Mutational analysis of a nanobody designed against a tail assembly chaperone

The target was the tail assembly chaperone of Actinoplanes rishiriensis.

Target sequence: MPSFSLDDIRCAAEAKYGSTDIDLGSRIVKLLNPLRLPKTRRLALVAVQEKLNTEGADQEALLSEALTLVAESSPAAKALMSAVGDDLAVLVEIFARYSEGTQAGEASPSAG

Starting nanobody, numbered sequentially along the chain: QVQLVESGGGLVQAGGSLRLSCAASGAEDSTILPTWFRQAPGKEREFVAAVQGNKSFPTYLPSVKGRFTISRDNAKNTVYLQMSSLKPEDTAVYYCGGIYYDKRNGVFFKFYWGQGTQVTVSS

Computed backbone of the complex, before any changes:
Amino acid sequence: MPSFSLDDIRCAAEAKYGSTDIDLGSRIVKLLNPLRLPKTRRLALVAVQEKLNTEGADQEALLSEALTLVAESSPAAKALMSAVGDDLAVLVEIFARYSEGTQAGEASPSAG
Amino acid sequence: QVQLVESGGGLVQAGGSLRLSCAASGAEDSTILPTWFRQAPGKEREFVAAVQGNKSFPTYLPSVKGRFTISRDNAKNTVYLQMSSLKPEDTAVYYCGGIYYDKRNGVFFKFYWGQGTQVTVSS
């Protein structure tokens, strides 16, 4: 009777839903595909998205919070946010690269 | 499907002005953190300007600050870049980008780019 290797299934998921790696020089920070996050963090991301559309929202702060939620660990998130500081250009570029990496099987007008 | 379409590029002499527009279609919500980038031939893409949704705190690349103004018209879901005192080094393809919620695909944050509009500044 054939068996299904969990390791093979896990490797396929890693290949399709891989991380976006940010090299800070001192370390590499992995930003996980949302489908690889625990449910509690996925729910937290939905909450951030809902706040982004509210009047008076601090979109820079909320997008920074989203990056901390997708980082591989709290120490990694802290290292990333410390390196970014308040540099909006860096924040936007990180999000652009992260979004490109999470678009498996999906068309994008600019990345396409 | 969200699409961003830039317009307003062209050929202009140094010291001249252009106004770029970025119209978003297919979006249910306003653009989150609308941004302009540019890319000159053989160079990496560089940030030019961004503005938050309801805030009036735009951020600019230092070399364009005081010459360029980013603005938005939420009713038309359109973002503008007013460029003044243009210099030959401003020659590039200008792209708009922004973040949208795409609930149809389960993707929480999706960054979209336009196709770009050419700006050429002759000396």

All structures and binding outcomes were computed rather than measured.

Trial 1 introduced T59Y+F109T+F111N into the nanobody. T59 had touched target L88, F109 had lain against target L45, Q49, L52, L63, A66 and F95, and F111 had met target V92, A96 and S99. The variant was predicted to bind far less strongly than the starting design. It could not be placed reliably on the target. Replacing two aromatic rings with small polar groups probably removed important hydrophobic packing, although no mutation was tested alone.

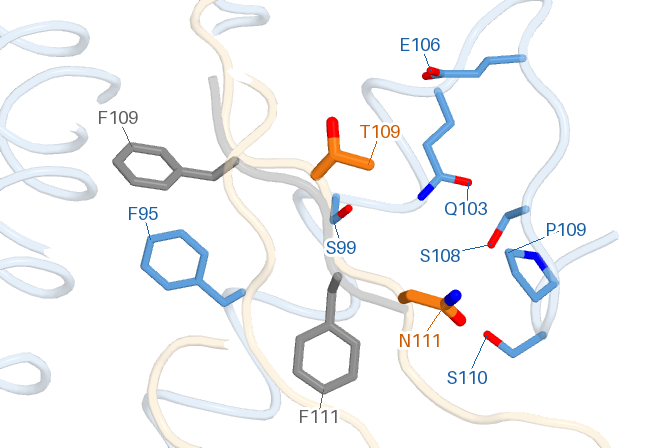
F109T+F111N, laid onto the starting pose near target F95, S99 and Q103, with old side chains gray, new ones orange and target residues blue. Each close-up shows one of several predicted models, with close polar atoms joined by dashes; the discussion ignores those that don't recur across predictions.

Trial 2 tested Q52K+T59Y+F108L. Q52 had hydrogen-bonded to target Q59 and E60, T59 had touched target L88, and F108 had contacted target P34 and Q49. In predicted binding, this was a step backward from the starting design. K52 formed a salt bridge with target E60, Y59 stayed on target L88, and L108 met target L45, V46 and Q49. These contacts may not have repaid the hydrogen bonds lost at positions 52 and 108.

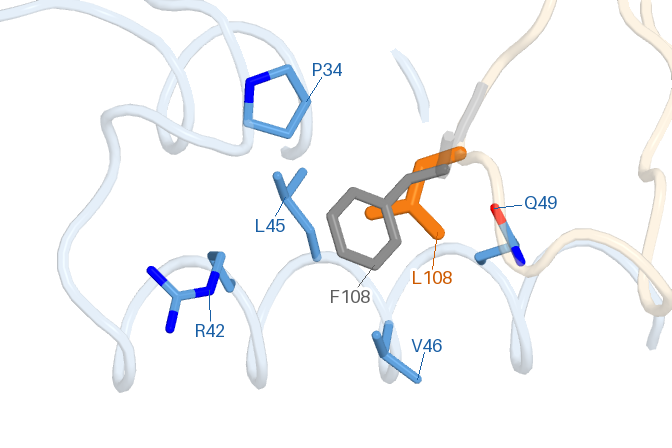
F108L beside target P34, L45, V46 and Q49.

Trial 3 made T31I+N54S. T31 had no stable target contact, and N54 only grazed target T54, E55 and G56. The variant gave a predicted affinity gain and was carried forward. I31 found no steady partner and S54 merely brushed target G56, so direct contacts did not explain the gain. Elsewhere, binder Y101 reached target E50, and a backbone hydrogen bond to target Q49 passed from binder F108 to F109.

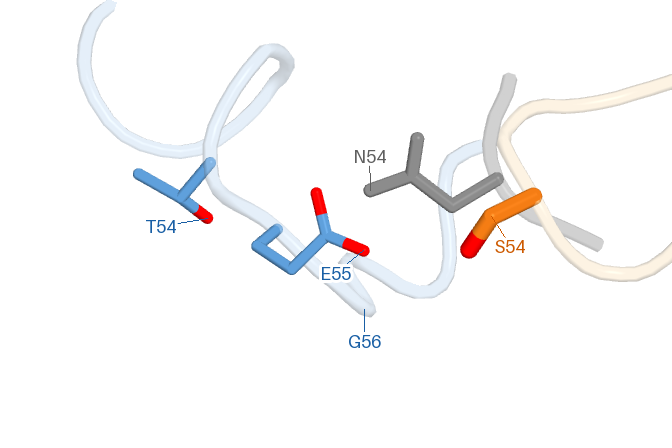
N54S beside target T54, E55 and G56.

Trial 4 tested Y101V, removing a CDR3 ring that rested on target Q49 and E50. Computed affinity probably stayed level with the best design so far, which was retained. V101 touched only target Q49, while binder V107 and F108 picked up target P34 and L35, respectively. The ring appeared dispensable.

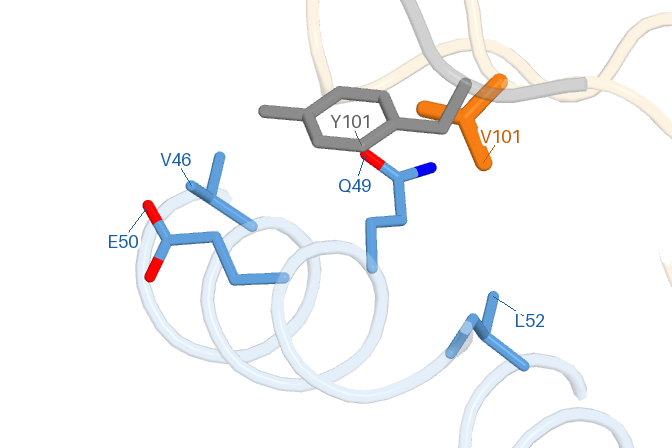
Y101V beside target V46, Q49, E50 and L52.

Trial 5 combined S54N+Y101V, at residues that had skimmed target G56 and contacted target Q49 and E50, respectively. The modelled variant seemed to bind about as strongly as the best design so far and was not kept. N54 remained marginal, and V101 again met target Q49, suggesting that serine and asparagine served similarly at position 54.

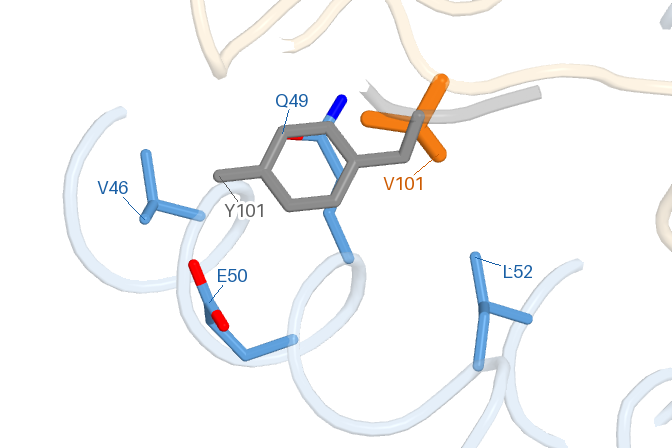
Y101V with target Q49, E50 and their neighbors.

Trial 6 introduced L33I+S54N+F108K. L33 had packed against target L63, L88 and V92, with a backbone hydrogen bond to target Q59. S54 had grazed target G56, and F108 had covered target P34 and L45. Predicted binding took a step backward. I33 lost the hydrogen bond and target V92, while N54 and K108 hardly reached the target. Either the altered branching at position 33 or a charge beside a nonpolar patch could have been responsible.

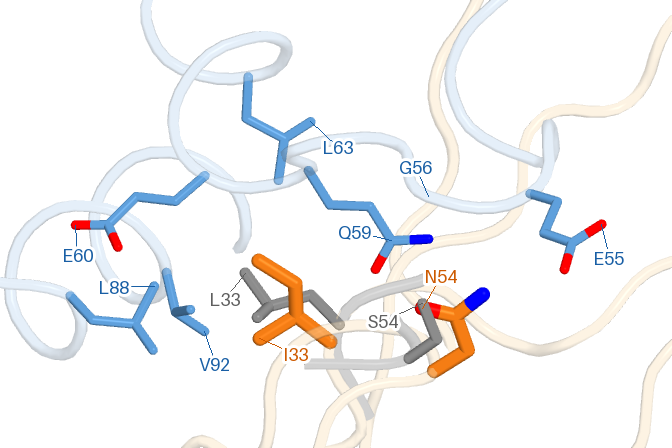
L33I+S54N near target G56, Q59, L63, L88 and V92.

Trial 7 tested F108W, enlarging the ring that lay on target P34 and L45. The result was parity in predicted affinity, and phenylalanine was retained. W108 kept both contacts and added target R42, so the site seemed to accept a larger aromatic group without rewarding it.

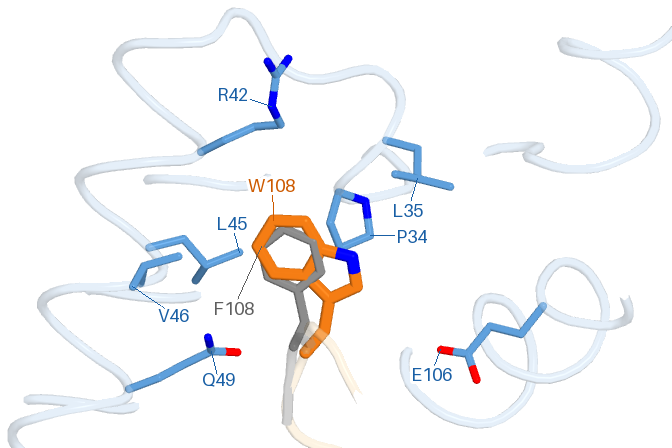
F108W beside target P34, R42 and L45.

Trial 8 made S54N+Y101V+V107P. S54 had brushed target G56, Y101 had contacted target Q49 and E50, and V107 had scarcely reached target Q49. Computed affinity probably rose above that of the best design so far, and all three mutations were carried forward. P107 settled against target P34, R42 and L45, and the backbones of binder G106 and F108 hydrogen-bonded to target Q49. Because S54N+Y101V had been neutral, the gain pointed to proline, whose rigid ring may have held CDR3 against the target helices.

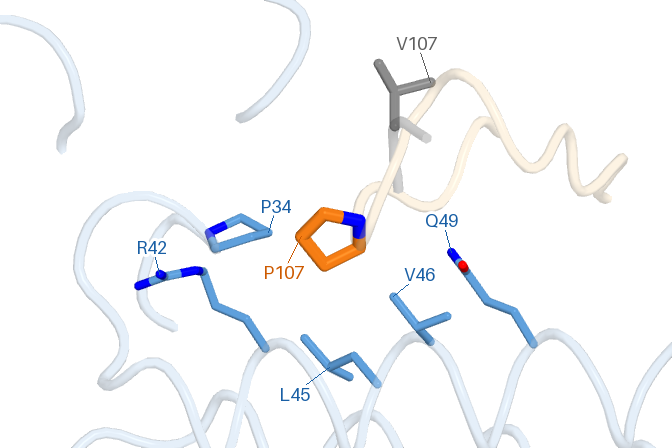
V107P near target P34, R42, L45 and Q49, with the earlier binder laid onto the new pose.

Trial 9 tested I32V+L33F+F108Y. I32 had touched target L52 and Q59, L33 had engaged target Q59, L63, L88 and V92, and F108 had met target P34, L35, Q49 and T102. The variant was predicted to bind far less strongly than the best design so far. V32 lost target L52, F33 lost the backbone hydrogen bond to target Q59, and Y108 gave up target L35 while hydrogen-bonding to target N33. Crowding at position 33 was plausible, but the effects could not be separated.

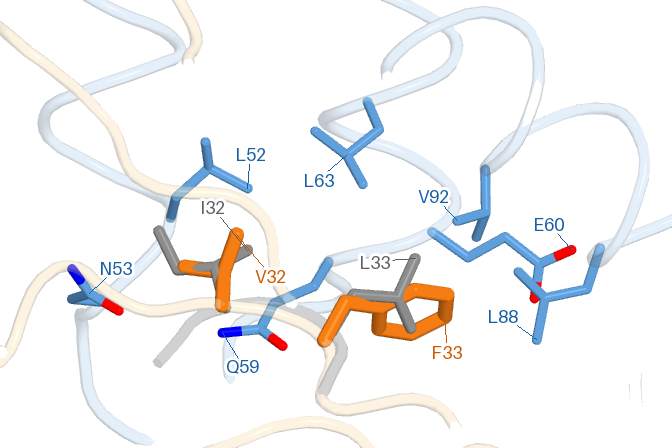
I32V+L33F near target L52, Q59, L63, L88 and V92.

Trial 10 introduced P107K, replacing the ring seated on target P34, R42 and L45. In predicted binding, this was a step backward. K107 made only glancing contacts, and binder G106 and F108 lost their hydrogen bonds to target Q49. This supported the inference that proline supplied both packing and a favorable loop shape.

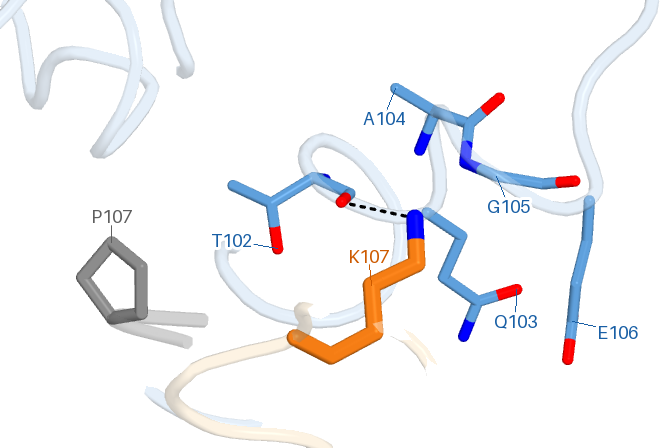
P107K near target T102, Q103 and E106, with the earlier binder laid onto the new pose.

Trial 11 tested G106Q, at a glycine whose backbone hydrogen-bonded to target Q49. It produced a predicted affinity gain and was carried forward. Q106 leaned on target V46, and binder P107 took over the hydrogen bond. The added side-chain packing may have outweighed the contacts lost with target P34 by P107 and with target L52 by F109.

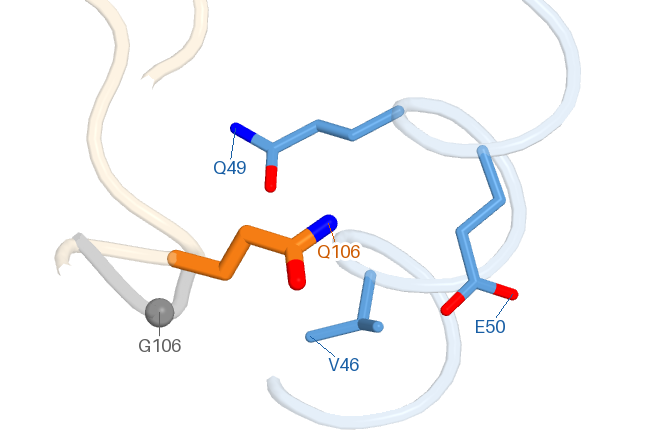
G106Q beside target V46, Q49 and E50.

Trial 12 made D29F+S30T+F108K. D29 had grazed target N53, S30 had no lasting contact, and F108 had packed against target P34, L35 and T102. Computed affinity probably sank far below that of the best design so far. Neither F29 nor T30 engaged the target steadily, and K108 kept only the backbone hydrogen bond to target Q49. Lost aromatic packing was a likely cause, though the CDR1 mutations could have contributed.

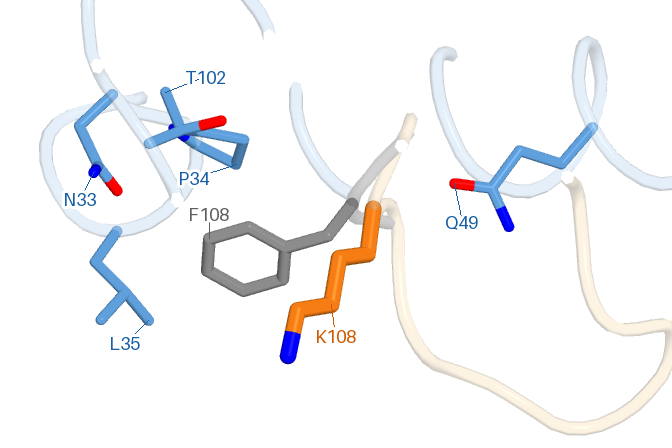
F108K beside target P34, L35, Q49 and T102.

Trial 13 tested D102T+F108K. Binder D102 had no stable contact, whereas F108 had covered target P34, L35 and T102. The modelled variant seemed to bind far less strongly than the best design so far. The new threonine found no steady partner, and K108 again lost the ring's packing. Although never tested alone, F108K had now accompanied three losses, suggesting that lysine suited this largely nonpolar patch poorly.

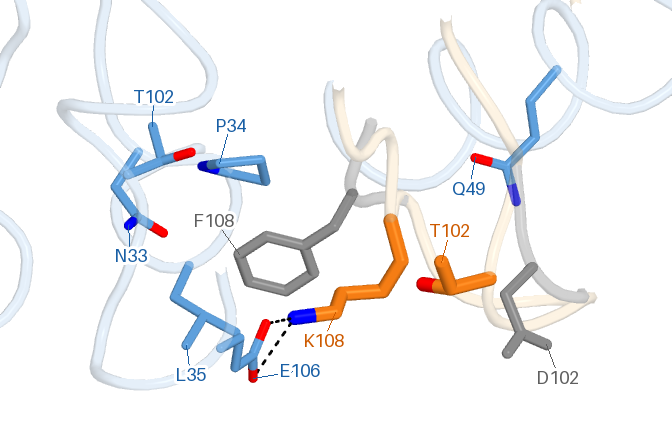
D102T+F108K, with target P34, L35, Q49 and T102.

Trial 14 introduced G53T+N54S+F109N. G53 had skimmed target Q59, N54 had touched target G56, and F109 had contacted target L45, Q49, L63, A66, F95 and S99. Predicted binding took a large step backward. T53 and S54 formed hydrogen bonds to target Q59 and A57, respectively, but N109 retained only target Q49 and F95. The added polar contacts apparently could not replace a ring in this hydrophobic site.

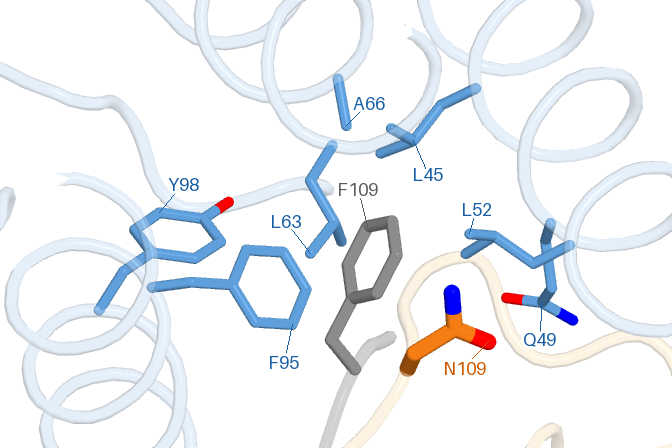
F109N among target L45, Q49, L63, A66 and F95.

Trial 15 tested I32Q+I99L+V101A. I32 had touched target L52 and Q59, I99 target L63 and F95, and V101 target Q49. The outcome was a predicted affinity loss. Q32 kept both partners, and A101 traded its packing for a backbone hydrogen bond to target N53. L99 lost target F95, and binder L33 lost target L63, suggesting looser hydrophobic packing.

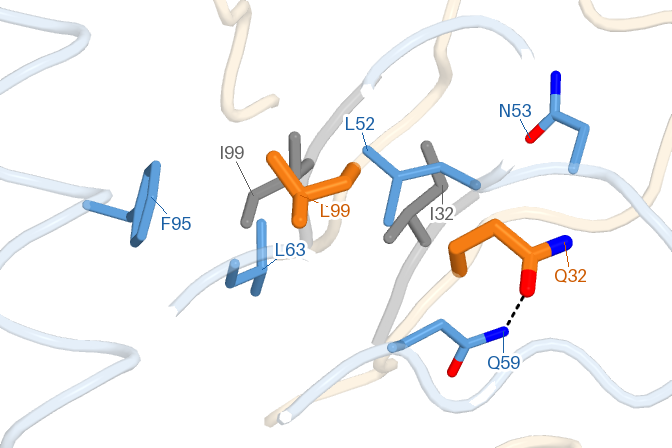
I32Q+I99L near target L52, Q59, L63 and F95.

Trial 16 made I32V+L33P+I99V. I32 had met target L52 and Q59, L33 had engaged target Q59, L63, L88 and V92, and I99 had bridged target L63 and F95. Computed affinity probably fell far below that of the best design so far. V32 kept its contacts, but P33 retained only target V92, and V99 only target F95. Shorter side chains likely underfilled the interface, and proline, which lacks an amide hydrogen, may have disrupted the backbone bonding to target Q59.

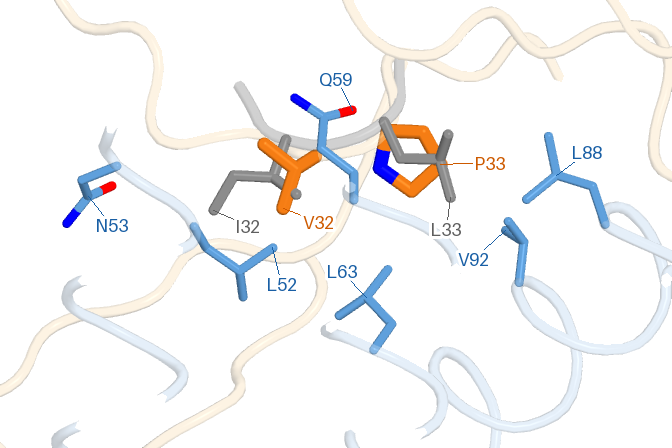
I32V+L33P near target L52, Q59, L63, L88 and V92.

The best design overall came from trial 11 and carried T31I+Y101V+G106Q+V107P, with position 54 restored to asparagine. It was predicted to bind far better than the starting design, and its interface was modelled with moderate confidence.

Final sequence: QVQLVESGGGLVQAGGSLRLSCAASGAEDSIILPTWFRQAPGKEREFVAAVQGNKSFPTYLPSVKGRFTISRDNAKNTVYLQMSSLKPEDTAVYYCGGIYVDKRNQPFFKFYWGQGTQVTVSS

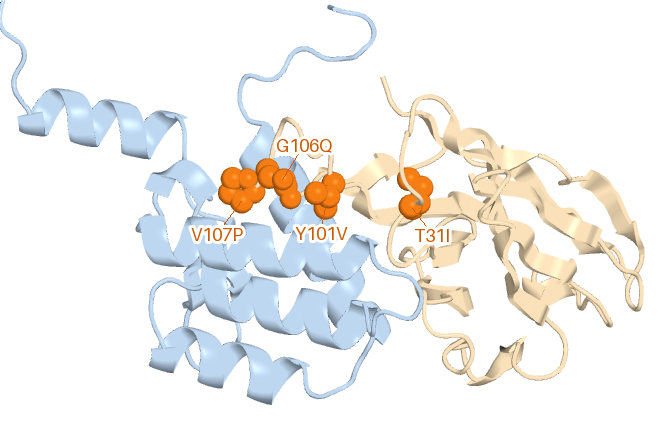
The final complex, with the target pale blue, the binder pale orange and side chains differing from the start as orange spheres.

Overall, the predictions favored a hydrophobic core, with aliphatic binder L33 and I99 and aromatic F109 and F111 covering target L45, L63, A66, L88, V92, F95 and A96. Beside it, they favored binder glutamine at 106 against target V46, proline at 107 against target L45, and phenylalanine at 108 against target P34 and L35, with tryptophan tolerated there in an earlier design. Hydrogen bonds from binder L33 and Q52 to target Q59, and from the CDR3 backbone to target Q49 and S99, accompanied this packing. Binder position 54 accepted serine or asparagine, and 101 tyrosine or valine. The predictions disfavored lysine at 107 and, on evidence from combined mutations only, lysine at 108, small polar residues at 109 and 111, and replacements of L33 or I99.